Fitting a minibinder to a bacterial NAD(P)-dependent oxidoreductase

A methionine sits among leucines on a helical stretch of the target, a bacterial NAD(P)-dependent oxidoreductase. This greasy patch and nearby loops and strands form the site for a 66-residue minibinder. Everything said here about structure and binding comes from computed predictions, not measurements.

Target sequence: MNILLFGATGPTGLQVAKQSLERGHTVRAFVRDPGRLTTRDDRLRVVAGDTTRDAGAIAEAVRGQDAVVSALGRHLTLKSDRLIERSLRLIVPAMERAGVRRLVLLSAFGVGASGRDAPLLQRLMQRLLLRDIFADKLVGESLVRQSGLDWSLVYPVMLTDGPLTRQYRAGERLELHGLPKISRADVAHFIVHELEQGAYVRKTAVLSD

Starting binder: DDEEIKIFLMILKDINKLRETHPDFTIKDVLKLLESEEMKKEYKKNPKFKKVVDFMLLFLKSFELT

Folding the sequences together gives this model.
């Protein structure tokens, strides 16, 4: 399938690009700095642009795609600069206008009644240090949920740089204990598999080891 | 553990003081603070301090740009 990927230069996004190509998909990577994407493949096309400003370039990149994956995230900041909101306000309408309905949005397991065994320290970190980052993600998710798109929201627990194991759990709700983790490679495996299977259309998928 | 929460809140106070005086303060600066030699001296004195710092490092690194 033809996949438009946002966030391909990030560690999770890079795994999505790599694994999509390995499975025979065609990837169009929309990136701010093409020089940061070192992956080379005949089925990989790189488009330069700013997801918060370049509505025309986004619209052009969306045309003819089967699906869109967003792995956008903030780099090394406690301030969101409303990246997710601003980007999705351009991406979602571009998809709707082009008739490209399939969206897989990488988000994060948010603050909620997730497992009573989740460490209190983790909840404090989210509320007291990462409030702005989480608020932006919540606004972006709202825009997607309110759209007419065939969206999936991906909620990984604490991300690590561990290997691809293919041994992880997925569900709309998971029972979580201790310090649940999942590798970025396994999150990417789920995303690519979900594009092929469509098991979580208009659903939220919590991912954990 | 009440001691771990007290340690966390103490570290958070230091982070917030730096944020108030440095508006460009980022996650990278928080990581540098947590990995500093001053911090390493503190966690050699107290295993619970090390546990809190290690958790904060792991969690913050999970939210770096994807």
């Amino acid at each position: 399938m033809n996949i438009l990927l946002f966030g391909a230069t990030g560690p999770t996004g890079l795994q999505v690009a790599k694994q999509s190509l390995e499975r025979g998909h065609t990837v169009r990577a929309f990136v701010r700095d093409p020089g940061r994407l070192t992956t080379r493949d005949d089925r990989l096309r790189v488009v330069a642009g700013d997801t918060t400003r370049d509505a025309g370039a986004i619209a052009e990149a969306v045309r003819g795609q089967d699906a869109v994956v967003s792995a956008l995230g903030r780099h090394l900041t406690l301030k969101s600069d409303r990246l997710i909101e601003r980007s999705l306000r351009l991406i979602v309408p571009a998809m709707e206008r082009a008739g490209v309905r399939r969206l897989v949005l990488l988000s994060a397991f948010g603050v909620g009644a997730s497992g009573r065994d989740a460490p209190l320290l983790q909840r404090l970190m989210q509320r007291l240090l990462l409030r702005d980052i989480f608020a932006d993600k919540l606004v972006g998710e709202s825009l997607v949920r309110q759209s007419g798109l065939d969206w999936s929201l991906v909620y990984p627990v604490m991300l690590t740089d561990g290997p691809l194991t293919r041994q992880y759990r997925a569900g709309e709700r998971l029972e979580l204990h201790g310090l649940p983790k999942i590798s970025r490679a396994d999150v990417a495996h789920f995303i690519v598999h979900e594009l092929e299977q469509g098991a979580y259309v208009r659903k939220t998928a919590v991912l954990s080891d | 553990d009440d001691e771990e929460i007290k340690i966390f809140l103490m570290i958070l106070k230091d982070i917030n003081k730096l944020r108030e005086t440095h508006p460009d303060f980022t996650i990278k600066d928080v990581l540098k603070l947590l990995e500093s030699e001053e911090m390493k001296k503190e966690y050699k004195k107290n295993p619970k301090f090390k546990k809190v710092v290690d958790f904060m490092l792991l969690f913050l690194k999970s939210f770096e740009l994807t």

Each mutant is made from, and compared with, the best design so far, called the incumbent.

Suppose L9V is introduced into the starting binder. What happens to its binding?

Prediction: It probably weakens. L9, in the binder's first helix, only grazes target L128, and valine keeps no steady contact. Its shorter reach or poorer fit to a helix may be responsible.

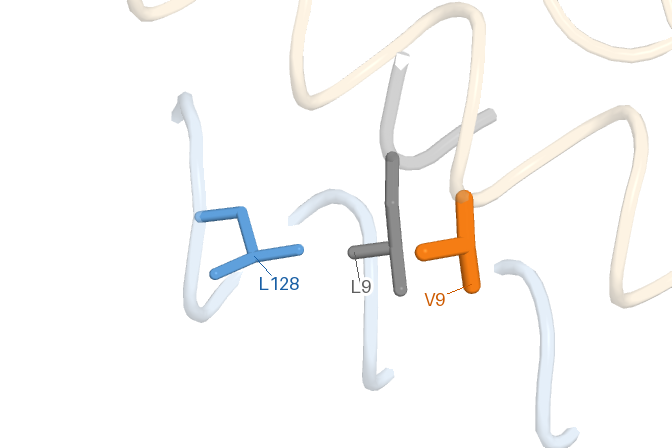
L9V beside target L128, with the old side chain gray, the new one orange and the target blue. In every panel, a dashed line is a polar contact in that particular model; only those that persist from model to model count as bonds in the text.

Would ordering F8L give me a better binder than I have now?

Prediction: Yes, a far better one, which becomes the incumbent. In helix 1, leucine lies against target L121, L124 and M125, as phenylalanine does, and binder N16 gains a hydrogen bond to the backbone of target L128. The smaller side chain may let the helix settle closer.

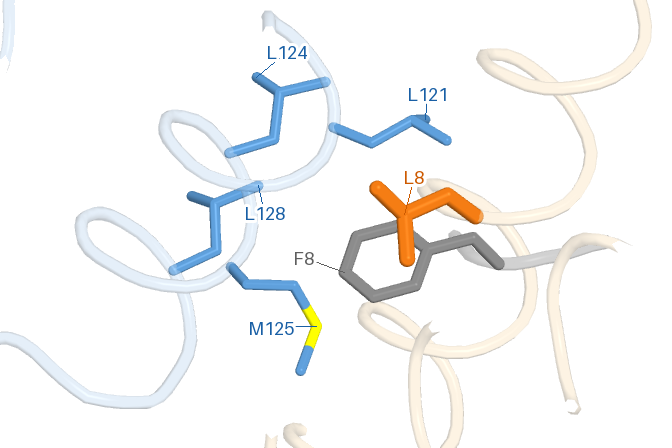
F8L with target L121, L124, M125 and L128.

Can the R19K mutant out-bind the incumbent?

Prediction: No, it is expected to fall short. Both side chains reach from helix 1 to target L78 and both are positive, so the contacts do not explain the loss.

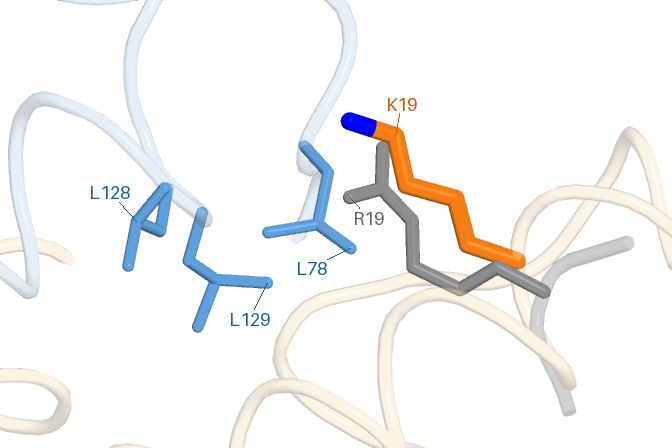
R19K with target L78, L128 and L129.

Tell me plainly: does L8K help or harm binding?

Prediction: It harms modelled binding greatly. Binder L8 rests on target L121, L124 and M125, whereas the lysine mutant cannot be placed reliably on the target. Burying a charge in that nonpolar patch is probably too costly.

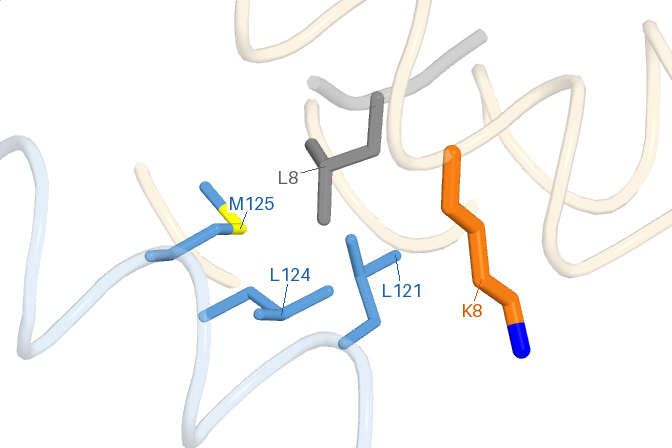
L8K with target L121, L124 and M125.

I only have budget for mutants that improve binding. Does L8G qualify?

Prediction: It qualifies; computed binding goes up, and G8 is carried forward. Glycine gives up leucine's contacts except for a brush with target L121, but binder L12 now reaches target L124, and binder F55 reaches target P119. Room at position 8 seems worth more than direct packing.

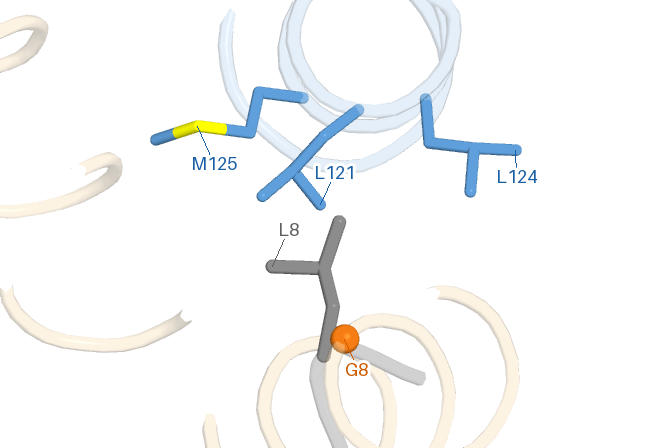
L8G with target L121, L124 and M125.

Suppose the binder receives L60P. What becomes of its binding?

Prediction: It probably weakens sharply. L60, in helix 4, meets target M125, L129 and L130; with proline, no dependable bound arrangement emerges. Proline lacks the backbone hydrogen that a helix needs, so it likely distorts this segment.

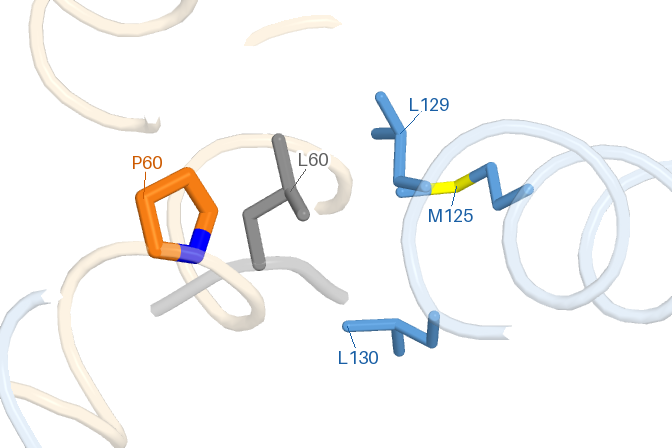
L60P with target M125, L129 and L130.

Would an order for F59R bring me a better binder?

Prediction: No, a far worse one. F59, in helix 4, nestles among target Q122, M125, L130, F134 and M158. Arginine adds a hydrogen bond to the backbone of target F109 but loses L130 and F134, while binder F55 leaves target P119. The new bond apparently cannot pay for a charge in a mostly hydrophobic pocket.

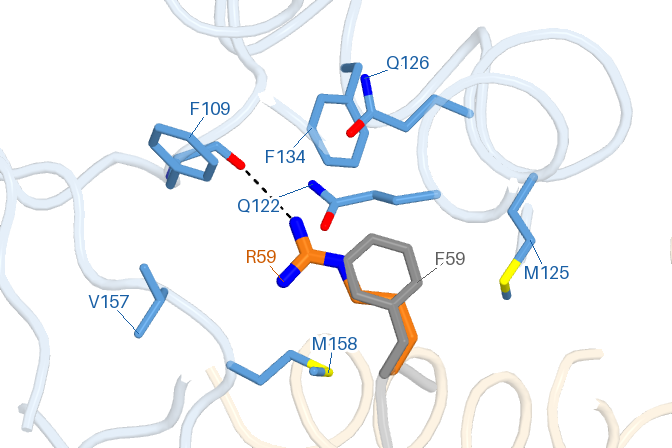
F59R with target residues including F109, Q122, M125, F134 and M158.

Can F59S bind more tightly than the incumbent?

Prediction: No, it is expected to fall far short. Of phenylalanine's target partners, serine retains only M125, and binder F55 again loses target P119. So small a side chain probably leaves the pocket unfilled.

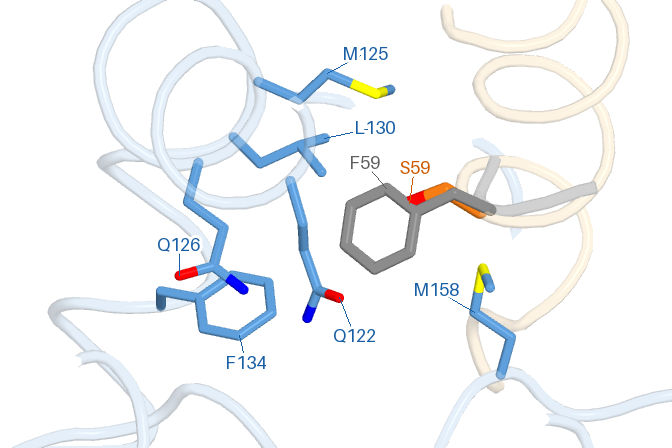
F59S with target Q122, M125, Q126, L130, F134 and M158.

In plain terms, is L12Q a help or a harm?

Prediction: A severe harm to modelled binding. From helix 1, L12 contacts target L124, M125, L128 and L129, but the glutamine mutant finds no convincing placement. A polar amide presumably fares badly among side chains with little hydrogen bonding to offer.

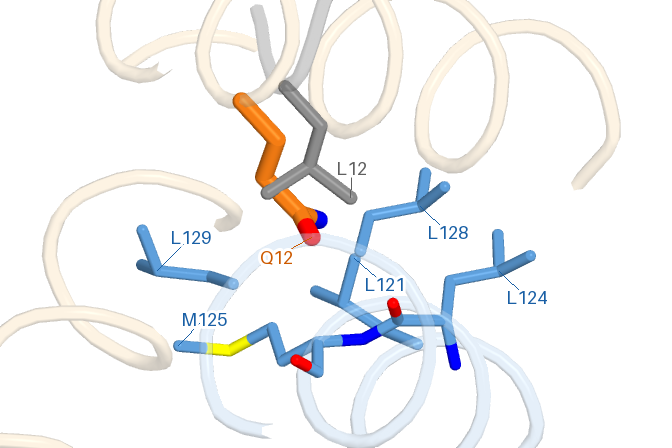
L12Q with target L121, L124, M125, L128 and L129.

My budget covers only gains in binding. Does L60I qualify?

Prediction: It doesn't; computed binding goes down. Isoleucine keeps target M125 and L129 but misses L130. It is just as greasy as leucine, so the difference likely lies in shape, since it branches closer to the backbone.

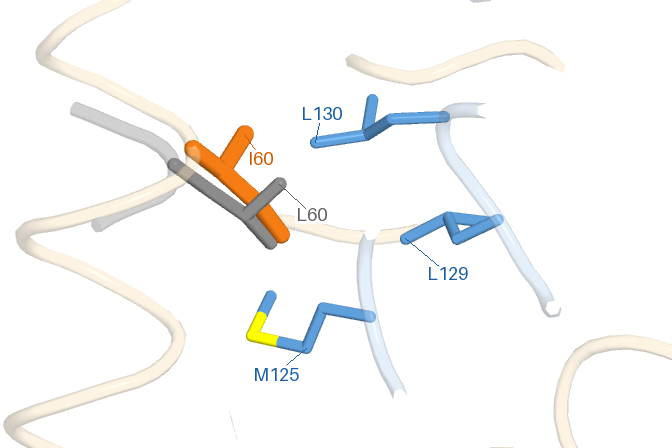
L60I with target M125, L129 and L130.

Suppose V30F is introduced. How does binding respond?

Prediction: It probably weakens. Either residue touches target L129 from helix 2, but with phenylalanine, binder L60 loses target L130. The ring may crowd the neighbouring packing.

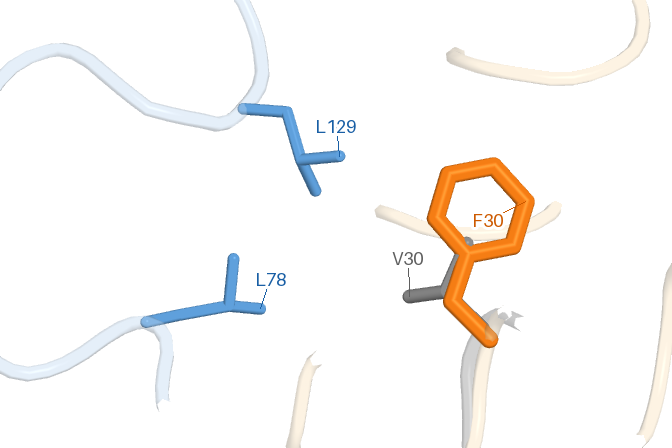
V30F with target L78 and L129.

Would ordering L9M get me a better binder?

Prediction: No, an equivalent one, so L9 stays. In the incumbent, L9 touches target L124. Methionine keeps this and adds target L128, while binder V52 picks up target L121. Extra contacts need not improve predicted binding.

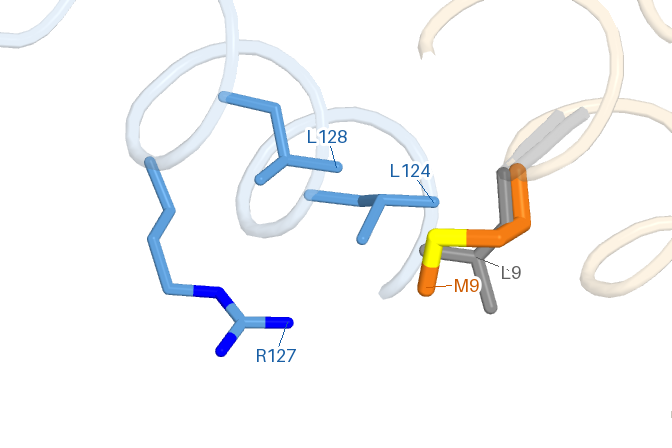
L9M with target L124, R127 and L128.

Can the S62F mutant outdo the incumbent?

Prediction: No, its modelled binding falls short. At the end of helix 4, S62 fits against target M158 and L159, and its backbone hydrogen-bonds to target R184. Phenylalanine keeps L159 and reaches target A108 but gives up M158 and that bond. These losses seem to outweigh the gains, which include binder V52 meeting target L121.

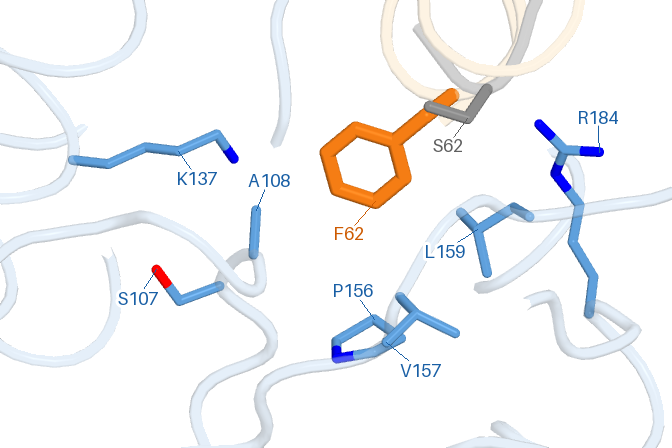
S62F with target residues including A108, L159 and R184.

Put simply, does F59H help or harm?

Prediction: It badly harms computed binding. Histidine holds target Q122, M125 and M158 but loses L130 and F134. In the binder's tail, E64 trades target L76 for P11 and a salt bridge with R184, and L65 leaves target P11. A smaller, more polar ring appears unable to stand in for phenylalanine.

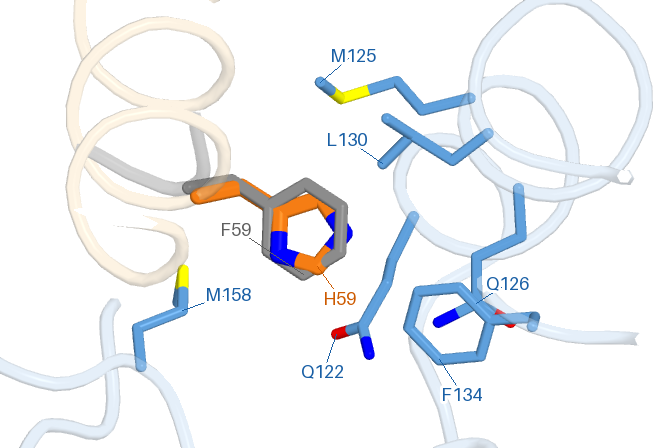
F59H with target Q122, M125, Q126, L130, F134 and M158.

I can pay only for improved binding. Does L65G make the cut?

Prediction: It doesn't; expected binding is flat, and L65 stays. This tail leucine lies against target P11 and R184, with a backbone hydrogen bond to R184. Glycine merely skims target T9 to P11 and G73 to H75, suggesting that leucine's contacts contribute little.

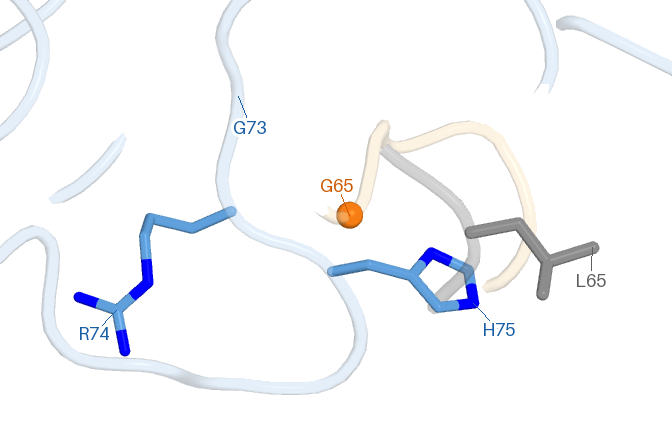
L65G with target G73, R74 and H75, the old binder laid onto the new pose.

Suppose the replacement is E64D. What happens to binding?

Prediction: It likely improves, and this mutant becomes the incumbent. The tail residue keeps a backbone hydrogen bond with target H75 while moving from target L76 to P11 and R74. Binder F63 gains target H75 and binder V52 gains target L121, although binder I27 loses target L76 and T77, and binder L65 loses P11. The shorter acid may seat the tail more snugly, near the positive R74.

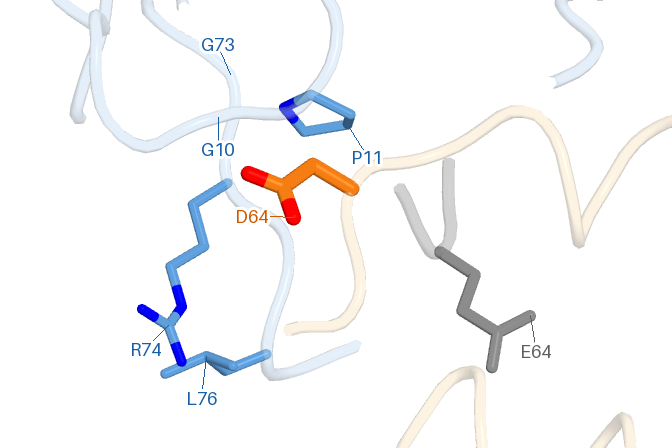
E64D with target G10, P11, G73, R74 and L76.

Would I get a better binder by ordering S62T?

Prediction: No, a far worse one. Threonine keeps target L159 but, like phenylalanine, loses M158 and the bond to R184. Binder I27 regains target L76 and T77, while binder F63 and D64 lose target H75 and P11, respectively. Even an added methyl group may displace the helix end and tail.

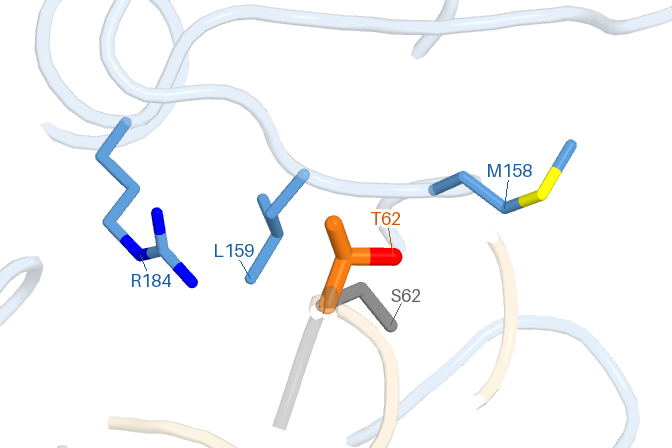
S62T with target M158, L159 and R184.

Can the F25N mutant bind better than the incumbent?

Prediction: No, it is expected to fall far behind. F25, in the loop after helix 1, only brushes target L78, whereas asparagine forms a backbone-to-backbone hydrogen bond with it. Binder I15 and K28 gain target L129 and L76, but binder F55, F63 and D64 lose target P119, H75 and R74, respectively. The ring may support the binder's own fold, though these contacts cannot establish that.

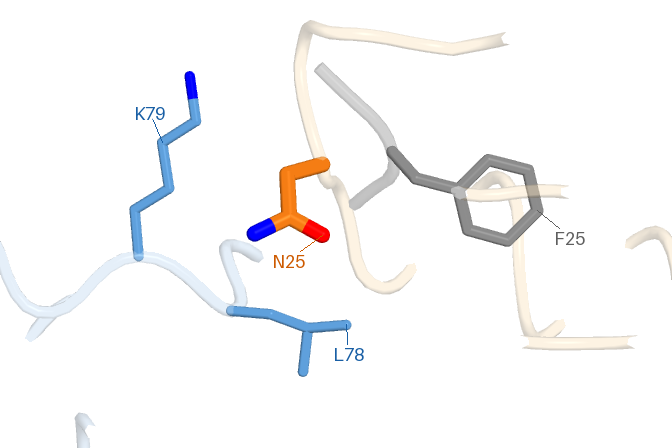
F25N with target L78 and K79.

The best design overall is F8G/E64D, predicted to bind far better than the starting binder, with a confidently modelled interface.

Final binder: DDEEIKIGLMILKDINKLRETHPDFTIKDVLKLLESEEMKKEYKKNPKFKKVVDFMLLFLKSFDLT

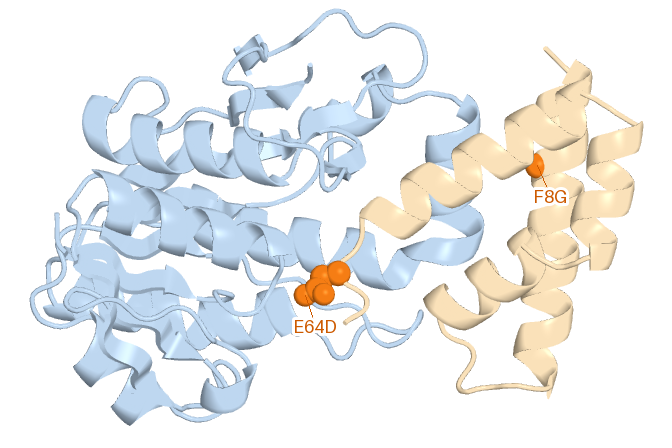
The final complex, with the target pale blue, the binder pale orange and the side chains changed by F8G/E64D as orange spheres.

The predictions favor a binder that covers the target's patch around M125 with well-fitted hydrophobic side chains: leucine at binder positions 12 and 60, and phenylalanine at 59, reaching target L130 and F134. Binder F55 and F63 extend this surface, though neither is tested by replacement. The predictions also favor compact residues elsewhere in the binder: glycine at 8, serine at 62 beside target M158 and R184, and aspartate at 64 against target P11 and R74.

Binder R19, F25 and V30 are preferred to the alternatives tried, while position 65 tolerates glycine and position 9 accepts methionine more readily than valine. The predictions argue against polar or charged side chains in the hydrophobic patch, proline or isoleucine at 60, and added bulk at 8, 30 or 62.